Student: The target is a DUF309 domain-containing protein from Herpetosiphon.

Target sequence: MNEQEHWQGFITAFNEERFVDGVLQLEELWFPSRNDLYRGLIRLSVALNQLRLGIVDSPRQLLASAYDMLAPFETNQHNLDIRRIREYIQDCASLIPADLRTGQGRIDWDLVPRIQL

Starting nanobody: QVQLQESGGGLVQPGGSLRLSCAASGFTIGSYSMSWVRQAPGEGREWVSYILRTGGTTGYADSVKGRFTIARDNVKNTLYLLMDSLKSDDTAVYYCAREEPSDSSPSDGGEADVWGQGTQVTVSS

Computed backbone of the complex, before any changes:
């Protein structure tokens, strides 16, 4: 598959909340290019998958890292709205209560904000 | 301790073949995405090939497509790069690497990325 097919595969999987499939498509883009746009989106996608599974401690770090890593890409080759995505990351991070412990607290995935790319 | 050790480099004539090996210790190679990267004299590192942990999907740089093959042997815990139709432009130090793009940990290990010391490939007439 070529670069554009992998990108479309990521968009489709992400929008269908198939985050593992989306990460595989992004890895096809990241390994050849080492472009931090793709690495930031990988970290976002992994964090969302962890939230979907009810894990809250590990996603905090991944969301913070994705937020910072995506900052330089407000102009990018895919015309992705990075400002909107970074705001979405902050909204997701705000759902993680500071007092939850790993394995004891859960987040209701139905209450996590959704985004379409 | 997590380590990668390359071998199999050497001097070969144009059109020749080599097989590079990368022995992994301290982790199971099939559980991680792995890559080959090369560095020619006076140049930066150039990505060559990868193999993903999930499904075994492989990819190649345009400069080596059709000539190089990445392979993984989980029983021997070893990554390979089979290099055919070698050209002088392939002369470089070749590194294998374990890279995890989803790892955001800044821990003092920094061990998300693991690199070998490299093996020299020289293609010369």
């Amino acid at each position: 598959m070529n670069e554009q097919e992998h990108w479309q595969g990521f968009i489709t999987a992400f929008n269908e909340e198939r985050f593992v499939d989306g990460v595989l498509q992004l890895e096809e883009l990241w390994f050849p290019s080492r472009n931090d746009l793709y690495r930031g989106l990988i970290r976002l996608s992994v964090a969302l998958n962890q939230l979907r599974l009810g894990i809250v401690d590990s996603p905090r770090q991944l969301l913070a890292s994705a937020y910072d890593m995506l900052a330089p890409f407000e102009t990018n080759q895919h015309n992705l709205d990075i400002r909107r995505i970074r705001e979405y990351i902050q909204d997701c991070a705000s759902l993680i209560p500071a007092d939850l412990r790993t394995g004891q607290g859960r987040i209701d995935w139905d209450l996590v904000p959704r985004i379409q790319l | 301790q997590v380590q990668l050790q390359e071998s199999g480099g050497g001097l070969v004539q144009p059109g020749g073949s080599l097989r590079l090996s990368c022995a992994a210790s301290g982790f199971t190679i099939g559980s991680y995405s792995m890559s080959w990267v090369r560095q020619a004299p006076g140049e930066g590192r150039e990505w060559v090939s990868y193999i993903l942990r999930t499904g075994g999907t492989t990819g190649y740089a345009d400069s080596v497509k059709g000539r190089f093959t990445i392979a993984r042997d989980n029983v021997k815990n070893t990554l390979y790069l089979l290099m055919d139709s070698l050209k002088s432009d392939d002369t470089a130090v070749y590194y294998c690497a374990r890279e995890e793009p989803s790892d955001s940990s800044p821990s003092d290990g920094g061990e998300a990325d693991v690199w070998g010391q490299g093996t020299q490939v020289t293609v010369s007439s």

Tutor: Every structure and binding effect here is computed, not measured.

Student: Numbering each chain sequentially, binder Ser33 in CDR1 rests against target Phe31. How would you describe the impact of p.Ser33Met on binding?

Tutor: Negative, most likely. No reliable binding pose emerges, perhaps because methionine needs too much room.

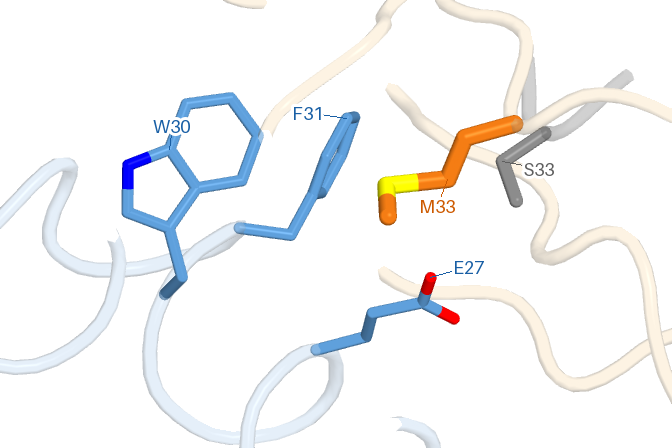
The p.Ser33Met swap near target Glu27, Trp30 and Phe31, with the old side chain gray, the new one orange and target residues blue. Only one of the repeated predictions is pictured each time, with dashes for its possible hydrogen bonds; the description keeps to bonds found in a majority of the models.

Student: Binder Arg53 in CDR2 forms a salt bridge with target Glu27. Predict the consequence of p.Arg53Phe for target engagement.

Tutor: Probably weaker engagement. The pose is uncertain, and losing the charge pair is a plausible cause.

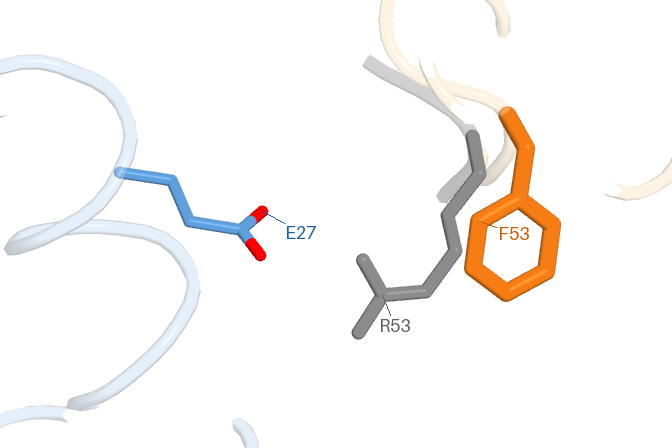
The p.Arg53Phe swap beside target Glu27.

Student: Binder Glu99 in CDR3 makes a salt bridge with target Arg34. Does the p.Glu99Leu variant lose predicted affinity?

Tutor: Yes, a loss is predicted, with no dependable pose. Leucine gives up the charge, apparently without adequate compensation.

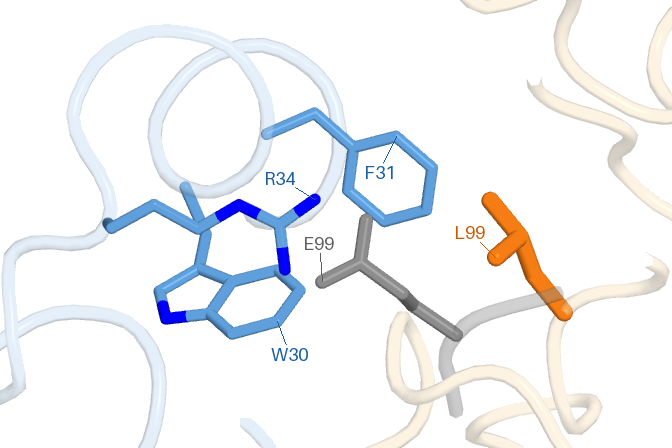
The p.Glu99Leu swap with target Trp30, Phe31 and Arg34.

Student: Binder Pro101 in CDR3 nestles against target Trp30, Arg39 and Ile42, with backbone hydrogen bonds to Arg39 and Arg43. What is the impact of p.Pro101Glu?

Tutor: Negative, most likely. The binder's placement becomes doubtful. Proline's ring may both fit this patch and hold the loop in shape.

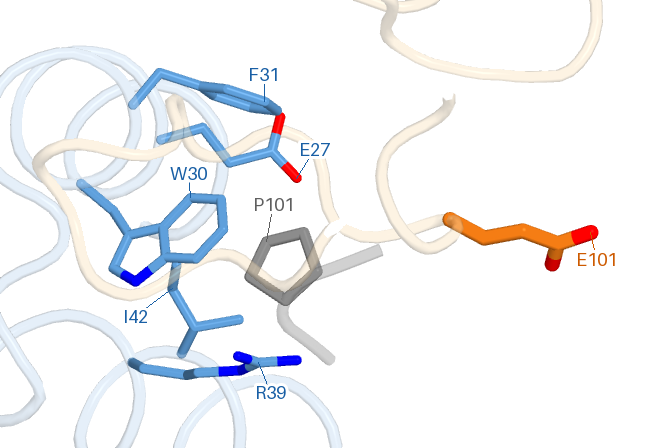
The p.Pro101Glu variant laid onto the earlier pose, near target Trp30, Arg39 and Ile42.

Student: The starting design remains the incumbent, our best so far, with Glu99 paired to target Arg34. Predict the consequence of p.Glu99Val.

Tutor: Probably much stronger engagement, so this becomes the incumbent. Val99 sits against target Trp30 and Phe31. Target Arg34 now meets binder Trp47 and forms a salt bridge with binder Glu111, while binder Gly110 gains a backbone hydrogen bond to target Arg39. Since leucine does not help, valine's compact shape seems to matter beyond its hydrophobicity.

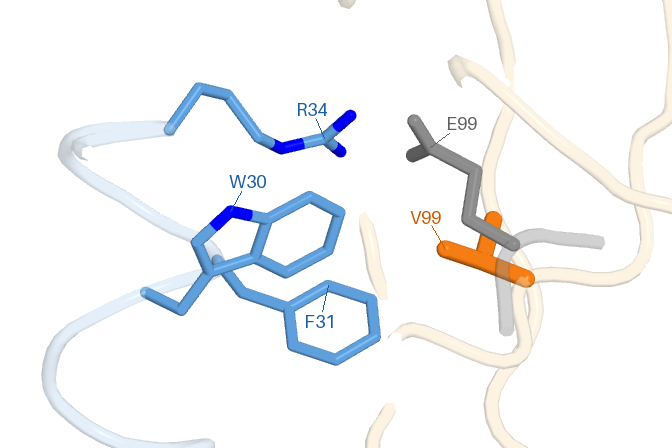
The p.Glu99Val swap with target Trp30, Phe31 and Arg34.

Student: Binder Gly55 in CDR2 has no consistent target partner. Does adding p.Gly55Arg cost predicted affinity?

Tutor: No, it is predicted to gain affinity, and the swap is kept. Arg55 only grazes target Met1, His6 and Glu28, while binder Arg53 gains contact with target Leu24. Positive charge may suit this acidic stretch.

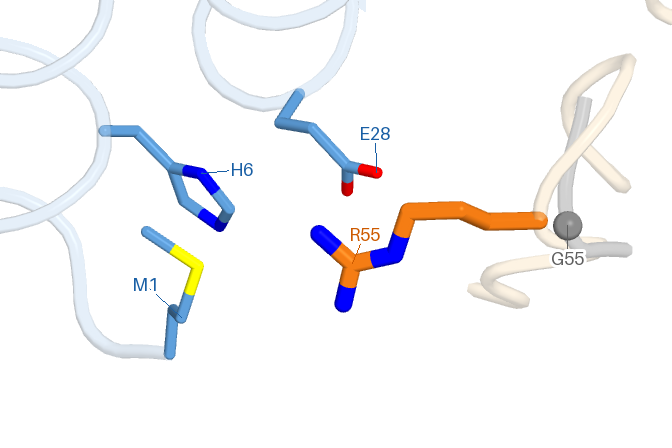
The p.Gly55Arg swap with target Met1, His6 and Glu28.

Student: Binder Pro101 now touches target Trp30, Phe31 and Ile42, keeping its backbone bonds. How would you describe the impact of p.Pro101Asp?

Tutor: Strongly negative, most likely, with no trustworthy pose. Like glutamate, aspartate removes the ring and presumably brings charge to a nonpolar patch.

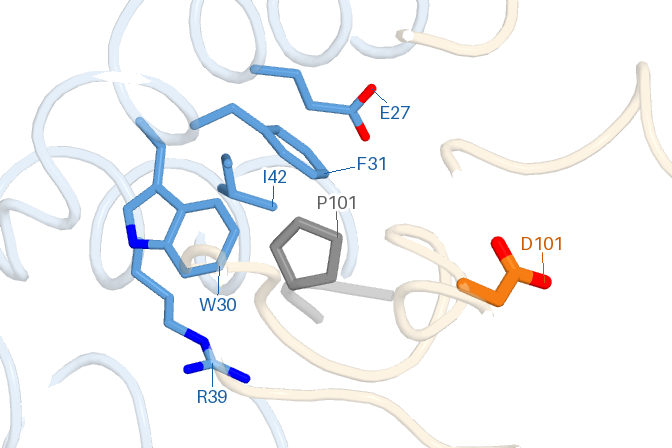
The p.Pro101Asp variant laid onto the earlier pose, near target Trp30, Phe31 and Ile42.

Student: Binder Leu52 in CDR2 leans on target Glu28 and Phe31. What does p.Leu52Asn mean for engagement?

Tutor: Probably much weaker engagement. No clear pose results. Asparagine is similar in size but polar, so it likely covers the aromatic ring poorly.

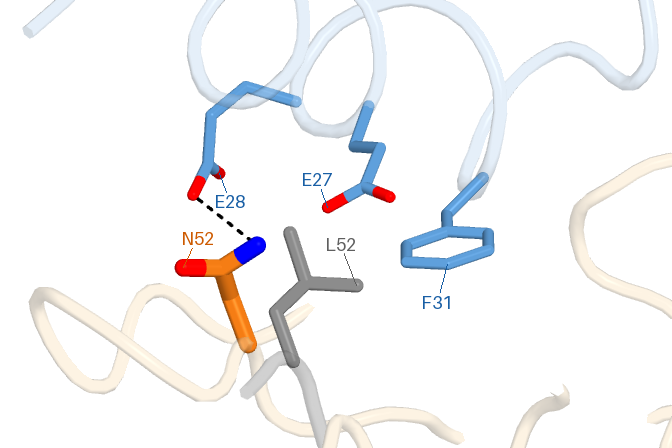
The p.Leu52Asn swap with target Glu27, Glu28 and Phe31.

Student: Binder Val99 contacts target Trp30 and Phe31. Does the p.Val99Leu variant lose modelled affinity?

Tutor: Yes, a large loss is predicted. Leu99 touches only target Phe31, and the pose shifts. Binder Ser102 gains hydrogen bonds to target Glu27, but binder Ser33, Trp47 and Tyr50 part from target Phe31, Arg34 and Pro32, respectively. The longer side chain seems to push the interface out of register.

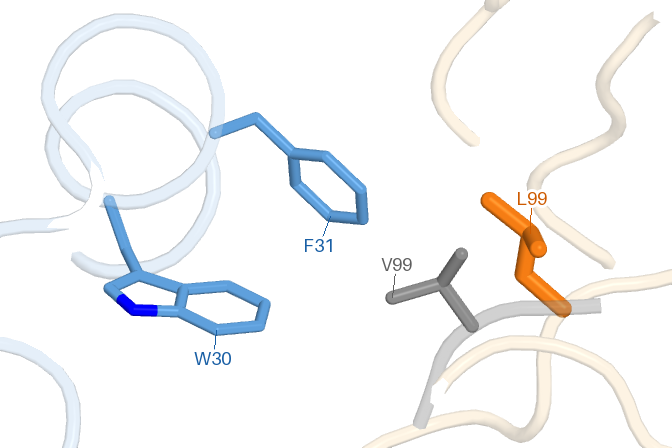
The p.Val99Leu swap with target Trp30 and Phe31.

Student: Binder Tyr50 in CDR2 lies against target Phe31 and Pro32. What impact does p.Tyr50Met have?

Tutor: A strongly negative one, most likely. The docking is uncertain, perhaps because a flexible chain cannot replace a flat ring.

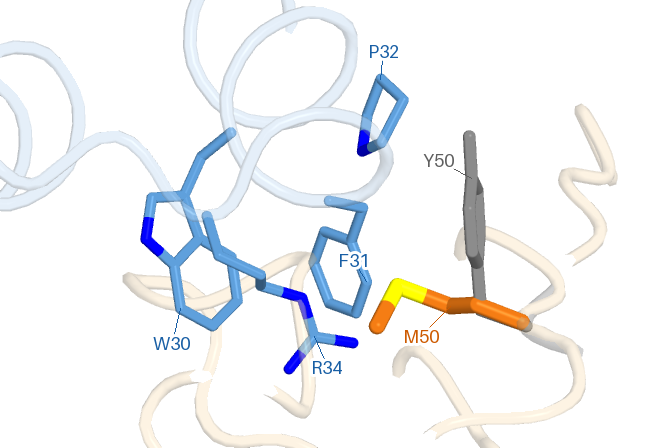
The p.Tyr50Met variant laid onto the earlier pose, near target Phe31 and Pro32.

Student: Binder Arg55 brushes target Met1, His6 and Glu28. Predict the consequence of p.Arg55Asp.

Tutor: Probably far weaker engagement, without a settled pose. Repulsion from target Glu28 would fit both this and arginine's advantage over glycine.

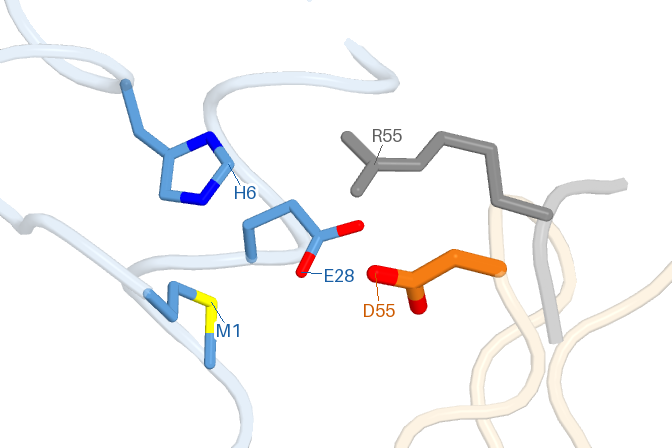
The p.Arg55Asp swap with target Met1, His6 and Glu28.

Student: Binder Ser33 still touches target Phe31. Is p.Ser33Tyr expected to lose affinity?

Tutor: Yes, a steep loss is expected, and no convincing pose appears. Together with methionine, this suggests a tight space.

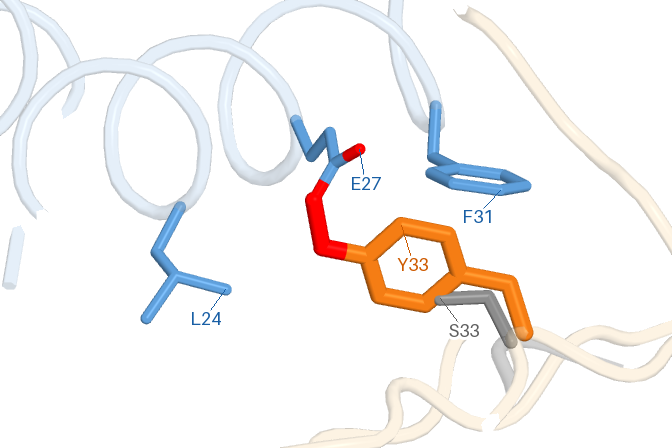
The p.Ser33Tyr swap with target Leu24, Glu27 and Phe31.

Student: Binder Ser104 in CDR3 hydrogen-bonds to target Gln61. How would you describe the impact of p.Ser104Ala?

Tutor: Negligible, most likely, so the incumbent stays. Ala104 touches Gln61 without the bond, and binder Glu111 settles against target Arg34. The serine hydroxyl appears dispensable.

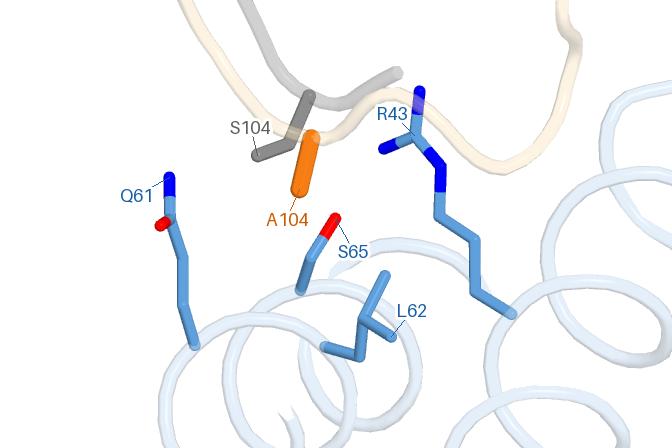
The p.Ser104Ala swap with target Arg43, Gln61, Leu62 and Ser65.

Student: Binder Tyr50 still covers target Phe31 and Pro32. Predict the consequence of p.Tyr50Leu.

Tutor: Probably much weaker engagement, with no reliable placement. As with methionine, hydrophobicity alone seems a poor substitute for tyrosine's broad face.

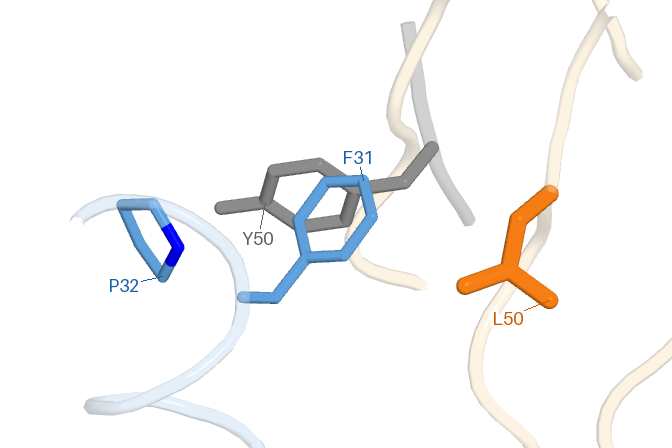
The p.Tyr50Leu swap with target Phe31 and Pro32.

Student: The incumbent's Ser104 bonds to target Gln61. Does the p.Ser104Tyr variant lose predicted affinity?

Tutor: No, predicted affinity is roughly preserved, and the incumbent stands. Tyr104 hydrogen-bonds to target Gln61 and lies against it and Leu62, yet the added contact brings no clear benefit.

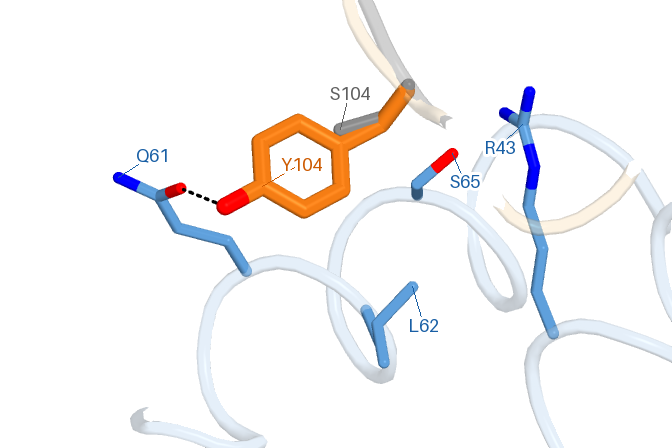
The p.Ser104Tyr swap with target Arg43, Gln61, Leu62 and Ser65.

Student: Binder Leu52 meets target Glu28 and Phe31. What is the impact of p.Leu52His?

Tutor: Strongly negative, most likely, leaving the pose in doubt. Histidine, like asparagine, is polar where a nonpolar side chain seems preferred.

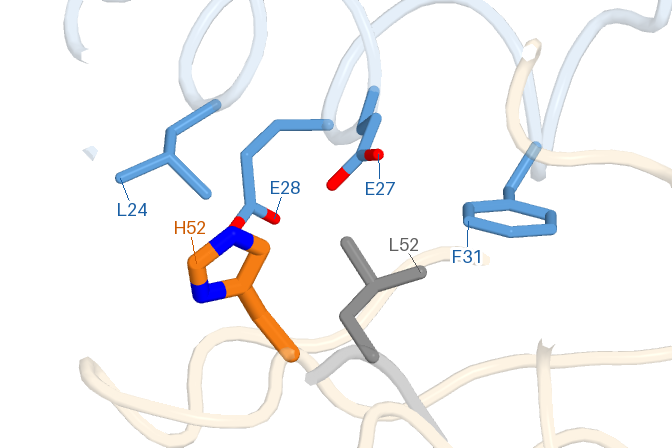
The p.Leu52His swap with target Leu24, Glu27, Glu28 and Phe31.

Student: Binder Ser102 in CDR3 touches target Val46. What does p.Ser102Lys mean for engagement?

Tutor: Probably weaker engagement. Lys102 still reaches Val46, but binder Ser104 loses its hydrogen bond to target Gln61. A long, positive side chain near target Arg43 may disturb the loop.

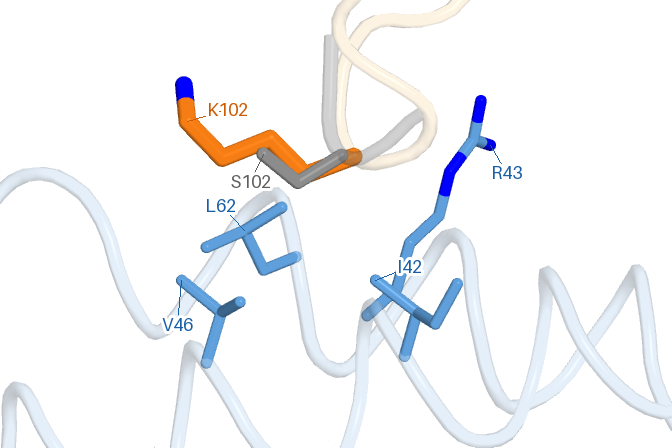
The p.Ser102Lys swap with target Ile42, Arg43, Val46 and Leu62.

Student: In the incumbent, Ser104 keeps that bond to target Gln61. Does the p.Ser104Leu variant lose predicted affinity?

Tutor: No, a gain is predicted, making it the incumbent. Leu104 fits against target Arg43, Gln61 and Leu62. It may fill this space better than small alanine or bulky, flat tyrosine.

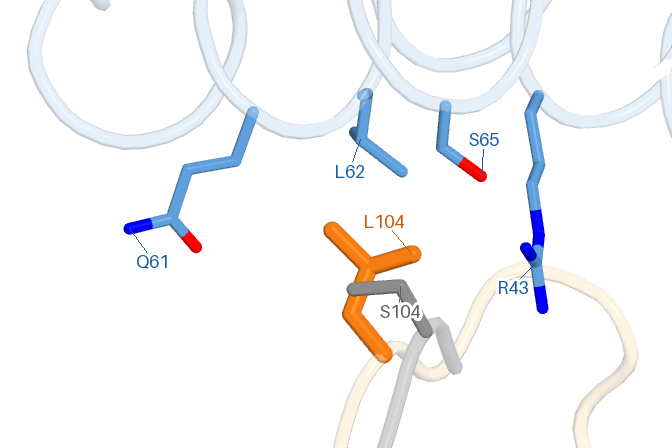
The p.Ser104Leu swap with target Arg43, Gln61, Leu62 and Ser65.

Student: Which variant is best overall?

Tutor: It is p.Gly55Arg/p.Glu99Val/p.Ser104Leu, predicted to be far better than the start, with a confidently modelled interface.

Its sequence: QVQLQESGGGLVQPGGSLRLSCAASGFTIGSYSMSWVRQAPGEGREWVSYILRTRGTTGYADSVKGRFTIARDNVKNTLYLLMDSLKSDDTAVYYCARVEPSDLSPSDGGEADVWGQGTQVTVSS

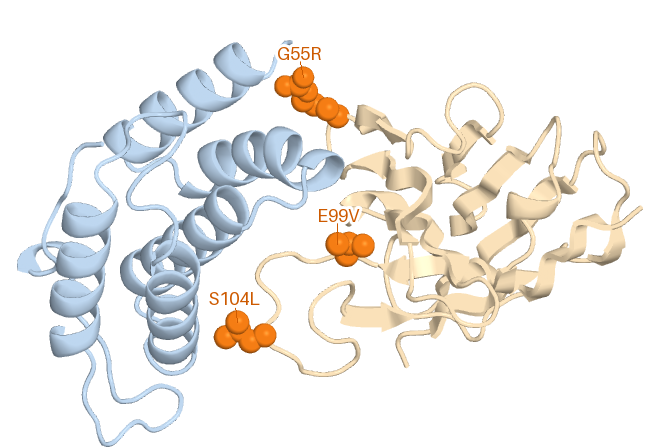
The whole final complex, with the target pale blue, the binder pale orange and the side chains of p.Gly55Arg/p.Glu99Val/p.Ser104Leu as orange spheres.

Student: What does this target want from a binder?

Tutor: The predictions favor a snug, largely nonpolar fit around target Trp30 and Phe31. The binder supplies it with small Ser33, aromatic Tyr50, aliphatic Leu52, compact Val99 and rigid Pro101. Further along CDR3, they favor serine over lysine at 102, and leucine at 104 beside target Leu62.

Around that core, they favor complementary charge. In the final model, binder Arg53, Arg55 and Glu111 form salt bridges with target Glu27, Glu28 and Arg34, respectively, while the CDR3 backbone hydrogen-bonds to target Arg39 and Arg43.

On the binder, the predictions argue against bulk at 33, losing the ring at 50, polar residues at 52 and giving up the charge at 53. They also disfavor acidic residues at 55 or 101, and the longer glutamate or leucine at 99.